The target was a bacterial toxin of the BrnT family, the toxic partner in a toxin–antitoxin pair. Its binding site combined an exposed strand, a hydrophobic patch and nearby acidic residues, and the binder was a nanobody.

Target sequence: MHILLLVRFEWDKTKAASNAKKHGVRFSEAIVALEDEAAVTIEDPDSQGEERFISIGTDDRARVLVTVFACRDDAIRIISSRQASKKERRLYEEQP

Starting nanobody: QVQLVESGGGSVQAGGSLRLSCAASGKTSSIYLLGWFRQAPGKEREGVAALNTIFGRTYYADSVKGRFTVSLDNAKNTVYLQMNSLKPEDTALYYCAAGKIVARNVLREGRYDYWGQGTQVTVSA

Co-folded model of the target and the binder:
Amino acid sequence: MHILLLVRFEWDKTKAASNAKKHGVRFSEAIVALEDEAAVTIEDPDSQGEERFISIGTDDRARVLVTVFACRDDAIRIISSRQASKKERRLYEEQP
Amino acid sequence: QVQLVESGGGSVQAGGSLRLSCAASGKTSSIYLLGWFRQAPGKEREGVAALNTIFGRTYYADSVKGRFTVSLDNAKNTVYLQMNSLKPEDTALYYCAAGKIVARNVLREGRYDYWGQGTQVTVSA
């Protein structure tokens, strides 16, 4: 398997701090979950004007995270990340 | 709503090379998984290579690793399969496929929503 192409990650510092306080997930940990080869990624059906994606993947502590991000020309912008609900965890674990 | 047209197939001697192209048109902005499949006569269709367009990650069947390379030209909406060191067992009808969802096991047909009609590759001993 080829190593991922160089992908730059970015985020708003204030949002990252509030996300860590609210959800216990640092955006640096969300990067690991985004790079999970088994991650399930779909386009956010409610996004308007800006394409957003929802990714369900595992981080380096074996947590299943739900991460919302947007693609820019040369970067992935992390918007939020939280632990998966029981239903969302099942979706990840039961993919064929 | 997405049309895929393969080209570049043909006949080549064993050890030779071919480059397949797959031109995508229609609503391609919703495509995040691109794949190549092949089917030899009397065999099940099998995944050969795939590309995750979100992170640029590539995947290959064990039988083609080190010989085949998948790539994408975003400006042309065209995915390529470079096939080197071809063997007679690579003879097959090659299909381009596209998917809206990235998940595990991307060399399985069920990951793909749109399919081309195929281009024939024939490798002579």
């Amino acid at each position: 398997m080829h190593i991922l192409l160089l992908v730059r990650f970015e985020w708003d510092k204030t949002k990252a701090a509030s996300n860590a306080k609210k959800h216990g997930v640092r955006f640096s940990e969300a990067i690991v979950a985004l790079e999970d080869e088994a991650a399930v990624t779909i386009e956010d059906p409610d996004s308007q004007g800006e394409e957003r994606f929802i990714s369900i993947g595992t981080d380096d502590r074996a947590r299943v995270l739900v991460t919302v991000f947007a693609c820019r020309d040369d970067a992935i912008r992390i918007i939020s990340s939280r632990q998966a609900s029981k239903k969302e965890r099942r979706l990840y674990e039961e993919q064929p | 709503q997405v049309q895929l047209v393969e080209s570049g197939g043909g006949s080549v001697q064993a050890g030779g090379s071919l480059r397949l192209s797959c031109a995508a048109s229609g609503k391609t902005s919703s495509i995040y998984l691109l794949g190549w499949f092949r089917q030899a006569p009397g065999k099940e269709r099998e995944g050969v290579a795939a590309l995750n367009t979100i992170f640029g990650r590539t995947y290959y069947a064990d039988s083609v690793k080190g010989r085949f390379t998948v790539s994408l030209d975003n400006a042309k909406n065209t995915v390529y399969l470079q096939m080197n060191s071809l063997k007679p067992e690579d003879t097959a009808l090659y299909y381009c496929a596209a998917g809206k969802i990235v998940a595990r096991n991307v060399l399985r047909e069920g990951r793909y929503d749109y399919w081309g009609q195929g281009t024939q590759v024939t490798v002579s001993a």

Residues are numbered sequentially along each chain, without an antibody numbering scheme. All structures and binding changes came from a computer model that scored predicted interfaces, and none was measured.

At the start, the nanobody's CDR3 paired with the target strand at T41 and reached the terminal Q95 and P96. CDR1 lay against the target's E43 and F53, while CDR2 covered a patch that included its L34, F53, F69 and I76. Mutations always refer to the nanobody, and each mutant was built on the running best and compared with it.

The first mutant was Y32→F/F55→Y/R104→A. Y32 in CDR1 had rested on the target's E43 and F53, and F55 in CDR2 on its L34 and I76. R104 in CDR3 had lain against the target's A38 and hydrogen-bonded to Q95. The combination was predicted to diminish binding, and the model could not place the nanobody reliably. Losing the arginine side chain or bringing a hydroxyl into a nonpolar patch could each have contributed.

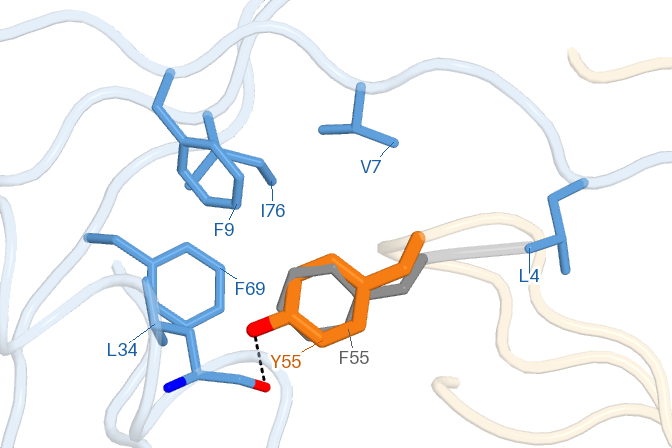
F55→Y beside target V7, F9, L34 and I76, with the old side chain gray, the new one orange and the target's residues blue. Here and below, any dashes link polar atoms that lie close in one sampled model; the text counts only contacts that most of the models share.

S29→R/R104→H changed a CDR1 serine that grazed the target's E51, along with the arginine bonded to Q95. This mutant was inferior by the score, and its position was uncertain. Histidine may have been too short to replace arginine's bond to the target backbone.

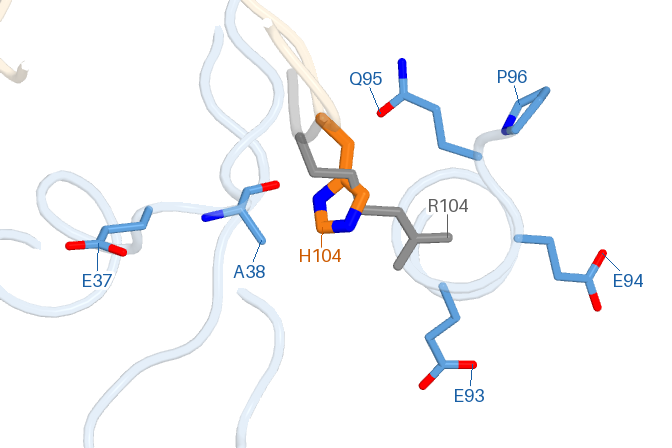
R104→H near target A38, Q95 and P96.

In S30→A/T58→D/V102→A, the serine had brushed the target's E43, the threonine had no lasting partner, and the valine had shared a backbone hydrogen bond with target T41. The set was predicted to be deleterious, with no dependable model of the complex. Alanine can make the same backbone bond, but valine's branched side chain may have better supported the extended shape needed for pairing.

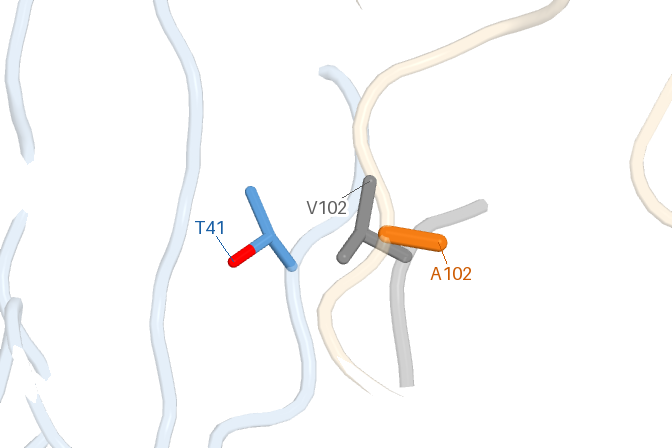
V102→A beside target T41.

Y32→H/I101→L/R111→F altered the tyrosine on the target's E43 and F53, a CDR3 isoleucine on its I42, and an arginine bonded to its P96 backbone. Binding was predicted to diminish, and the docking was again uncertain. Phenylalanine cannot donate arginine's hydrogen bond, which was one possible cost.

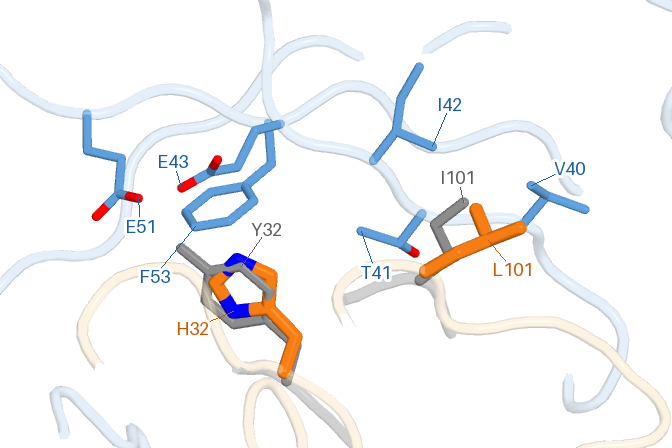
Y32→H and I101→L near target I42, E43 and F53.

V102→N/R104→Y/R111→Y replaced the CDR3 residues bonded to the target's T41, Q95 and P96, respectively. It scored as inferior and gave no trustworthy binding geometry. Removing both arginines plausibly made the loop a poorer partner for the target's acidic tail.

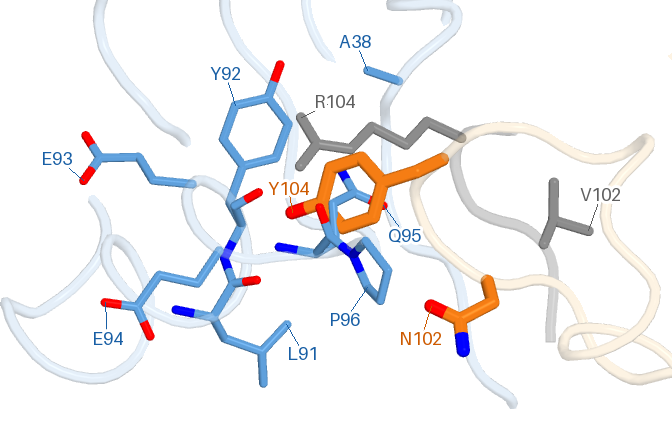
R104→Y and V102→N, laid onto the earlier design's pose, with target A38, Q95 and P96.

I54→L/F55→Y addressed the hydrophobic pair in CDR2, where I54 had touched the target's T41, F53 and F69, and F55 its L34 and I76. Although chemically conservative, the mutations were predicted to be deleterious, and no reliable complex emerged. The patch may have been sensitive to side-chain branching or to tyrosine's hydroxyl.

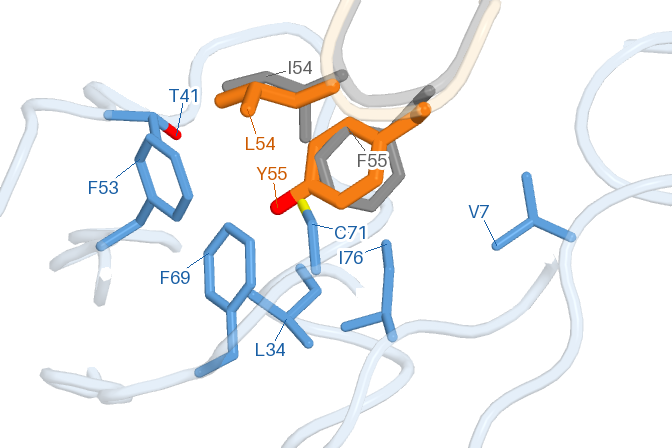
F55→Y and I54→L among target L34, F53, F69 and I76.

Next came Y32→L/N52→K/A103→G. Y32 had rested on the target's E43 and F53, N52 in CDR2 had no steady partner, and A103 in CDR3 had skimmed its A39, V40 and Q95. This mutant was predicted to boost binding greatly and became the running best.

L32 now lay against the target's T41, I42 and F53, K52 hydrogen-bonded to its E37 backbone, and G103 lightly followed its residues E37 to V40. Nearby, the nanobody's K27 gained a salt bridge to target E43, S29 a hydrogen bond to E51, and F55 a contact with V7. I54 left the target's T41 and F53, and R111 lost its bond to P96. Smaller side chains may have let the loops settle closer while lysine complemented an acidic region, but no single mutation could be credited.

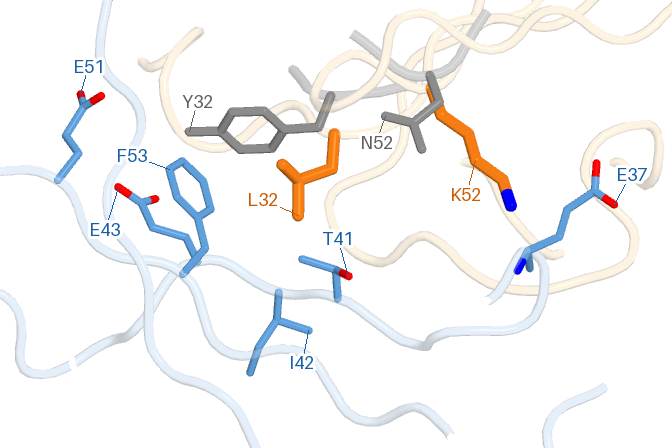
Y32→L and N52→K with target E37, T41, I42 and F53.

S30→F/Y59→N replaced the serine that brushed target E43 and a CDR2 tyrosine that now lay against and hydrogen-bonded to target E37. The result was inferior by the score. F30 reached the target's E43, E51 and F53, but N59 found no partner and the K27 salt bridge disappeared. R104 also traded its bond to the target's Q95 backbone for one to Y92. The added packing apparently did not repay the lost polar contacts.

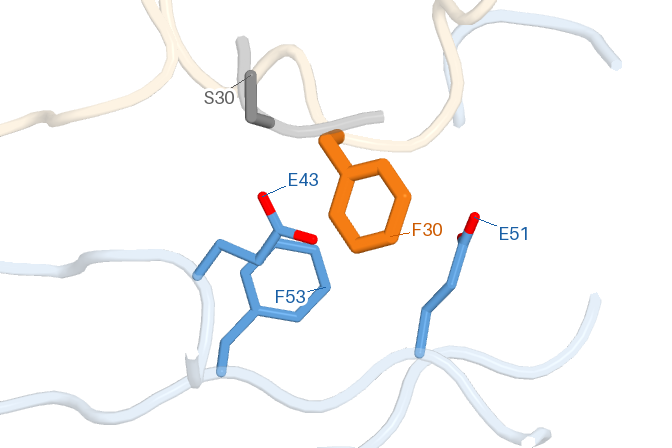
S30→F near target E43, E51 and F53.

G103→S/N105→G/R108→Y lay entirely in CDR3. G103 had run lightly along the target, N105 had touched P96 and bonded to its backbone, and R108 had no steady contact. Predicted binding diminished sharply. S103 pressed against target V40, while G105 and Y108 engaged nothing consistently. F55 lost target V7, although new contacts formed near the target's N-terminus. Crowding at position 103 and loss of the asparagine's bond were plausible causes.

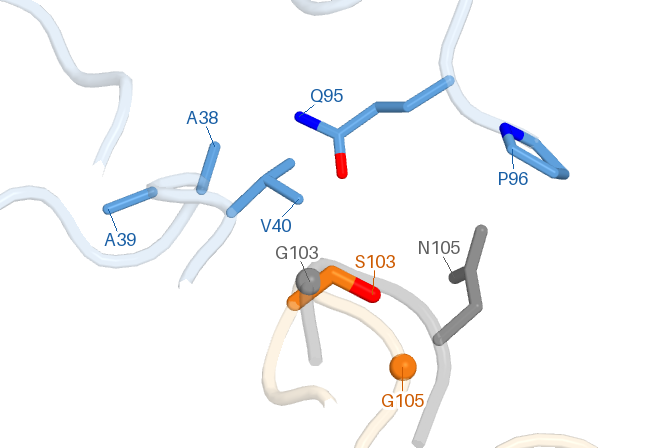
G103→S and N105→G near target V40, Q95 and P96.

F55→M/K100→I changed the ring now lying among the target's V7, F9, L34, E35 and I76, and a CDR3 lysine that grazed its T41 and I42. The pair was predicted to be beneficial and was carried forward. Both new residues kept their predecessors' partners, while I54 gained target I76 and R104 bonded to the P96 backbone. Flexible methionine may have fitted the patch more easily, though its effect was not separated from that of I100.

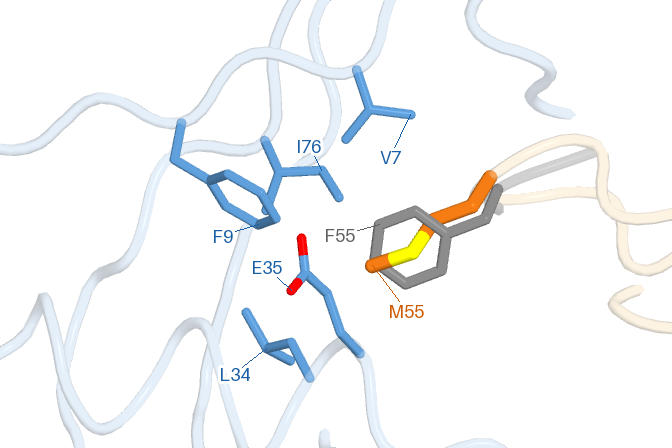
F55→M among target V7, F9, L34, E35 and I76.

S29→Y/T53→I/V102→K altered a serine now bonded to the target's E43 and E51, a CDR2 threonine paired with its I3 backbone, and the valine paired with its T41. This was predicted to be strongly deleterious, and the model no longer settled on a complex. Tyrosine was probably too large to reproduce serine's bonds, and lysine may have weakened the strand pairing.

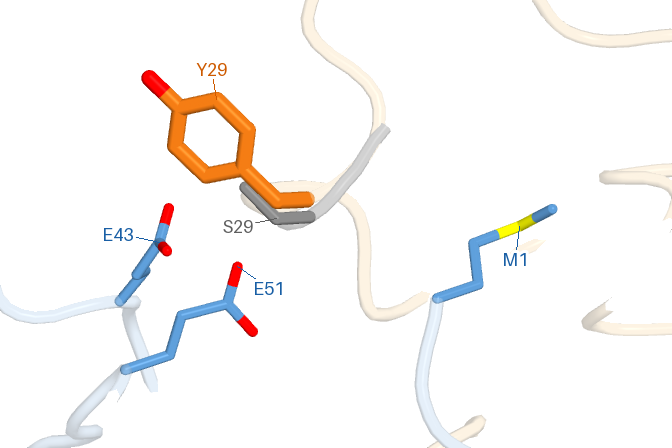
S29→Y, laid onto the earlier design's pose, near target M1, E43 and E51.

K52→R/M55→F exchanged the lysine bonded to target E37 and returned the methionine in the hydrophobic patch to phenylalanine. The mutant proved inferior by the score. Both positions kept their partners, and the nanobody's I54 and N74 even gained bonds to the target's L4 and M1, so the contacts did not explain the decline.

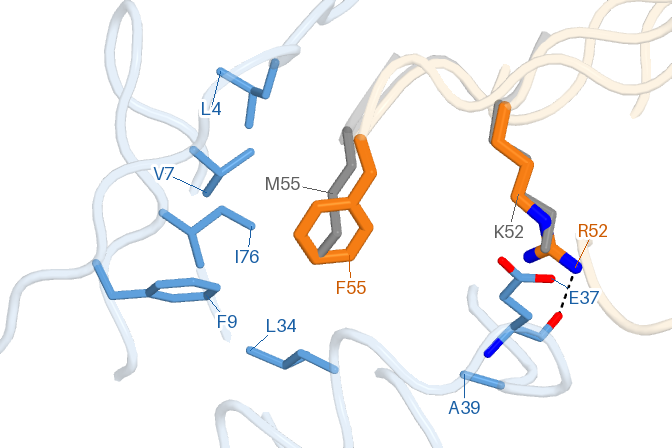
M55→F and K52→R near target V7, F9, L34, E37 and I76.

In L51→F/R104→E, the CDR2 leucine had rested on target I3, and the arginine had bonded to the target's Q95 and P96. These mutations were predicted to diminish binding. F51 only grazed I3, and I54 lost target I76. E104 kept its packing and its own backbone bond to Q95, but lost the side-chain bonds to the target backbone. Glutamate cannot donate those bonds, and the acidic surroundings probably repelled it.

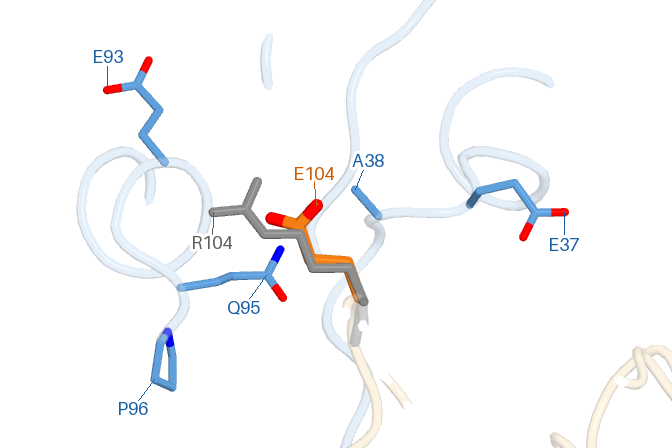
R104→E near target E37, A38, E93, Q95 and P96.

G56→D/N105→R replaced a CDR2 glycine lightly touching target I3 and the asparagine bonded to target P96. The prediction was deleterious. D56 merely brushed the target's L4, and R105 lay against P96 without the hydrogen bond. That loss, or a charge beside a nonpolar segment, may have been responsible.

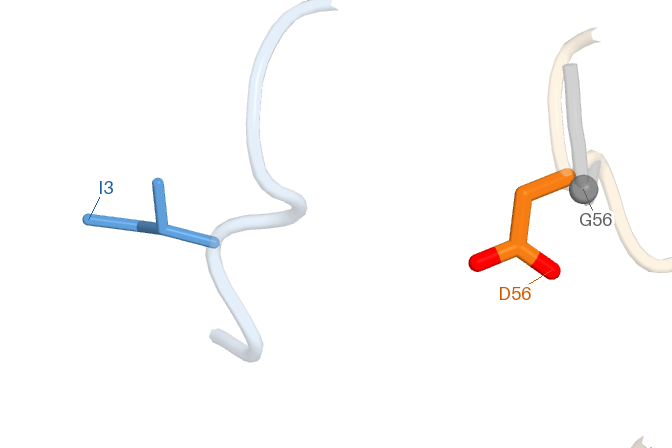
G56→D beside target I3.

L34→I/G56→V changed the nanobody's own L34, which rested on target M1, and the same glycine near target I3. The mutant was predicted to be about neutral and was not retained. I34 stayed on M1, while V56 paired with the target's L4 backbone and touched L5. Other bonds formed to the target's M1 and L4, but the nanobody's R57 lost contact with E35. Additional contacts thus did not guarantee a better score.

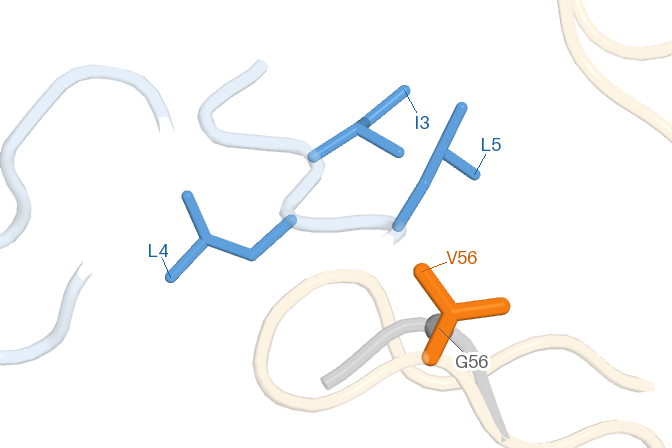
G56→V with target I3, L4 and L5.

L34→V/T53→A/R108→L shortened the leucine on target M1, the threonine paired with target I3, and an arginine with no steady partner. Predicted to boost binding, it became the running best. V34 and A53 only skimmed the target's N-terminus, and L108 remained unengaged. However, I54 now lay against target L4 and paired with its backbone, and framework L72 met target H2. The smaller residues may have made room for this segment to reseat, although their separate effects were unknown.

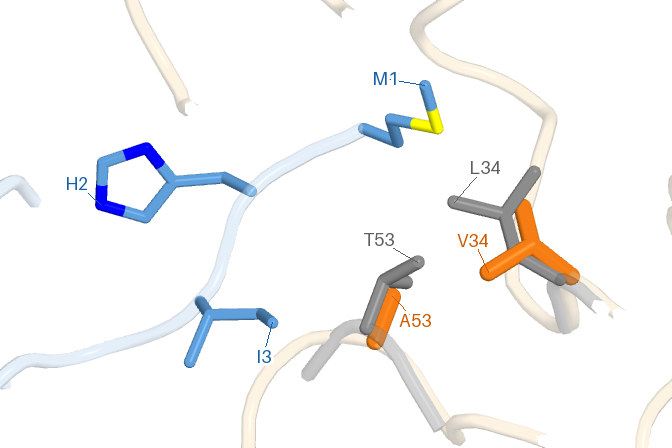
T53→A and L34→V beside target M1, H2 and I3.

This last mutant was the overall best. It carried Y32→L/L34→V/N52→K/T53→A/F55→M/K100→I/A103→G/R108→L, had a confidently modelled interface, and was far superior to the start by the score.

Final nanobody: QVQLVESGGGSVQAGGSLRLSCAASGKTSSILLVGWFRQAPGKEREGVAALKAIMGRTYYADSVKGRFTVSLDNAKNTVYLQMNSLKPEDTALYYCAAGIIVGRNVLLEGRYDYWGQGTQVTVSA

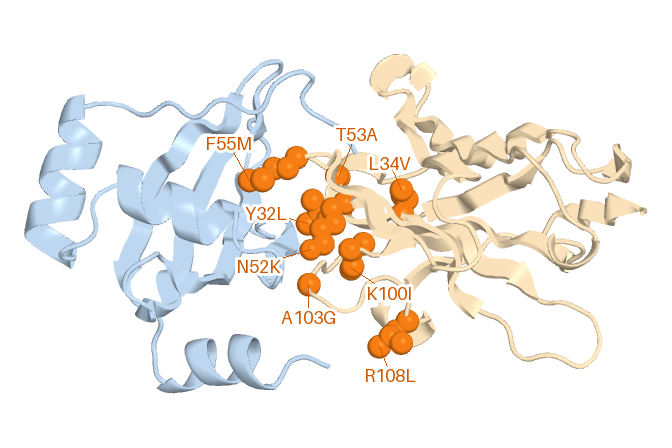
The whole final complex, with the target pale blue, the nanobody pale orange and side chains that differ from the start as orange spheres.

Taken together, the predictions favored a binder that paired with the target's strand and covered its hydrophobic patch with aliphatic side chains. In the nanobody, V102 paired with target T41, flanked by I101 and L32 on I42 and by a compact G103. I54 and M55 covered the target's V7, F9, L34, F53, F69 and I76. Small residues at nanobody positions 34 and 53 accompanied a fit in which CDR2 and the framework held the target's M1 to L4.

Around this core, the predictions favored hydrogen-bond donors and positive charge: K27 and S29 for the target's E43 and E51, K52 and R57 for its E37, and R104, N105 and R111 for its Q95 and P96. They disfavored mutants that replaced V102, R104 or N105, put bulky residues at 29 or 30, placed tyrosine at 55, or added acidic side chains. Because mutations were always made in groups, these preferences remained inferences about combinations.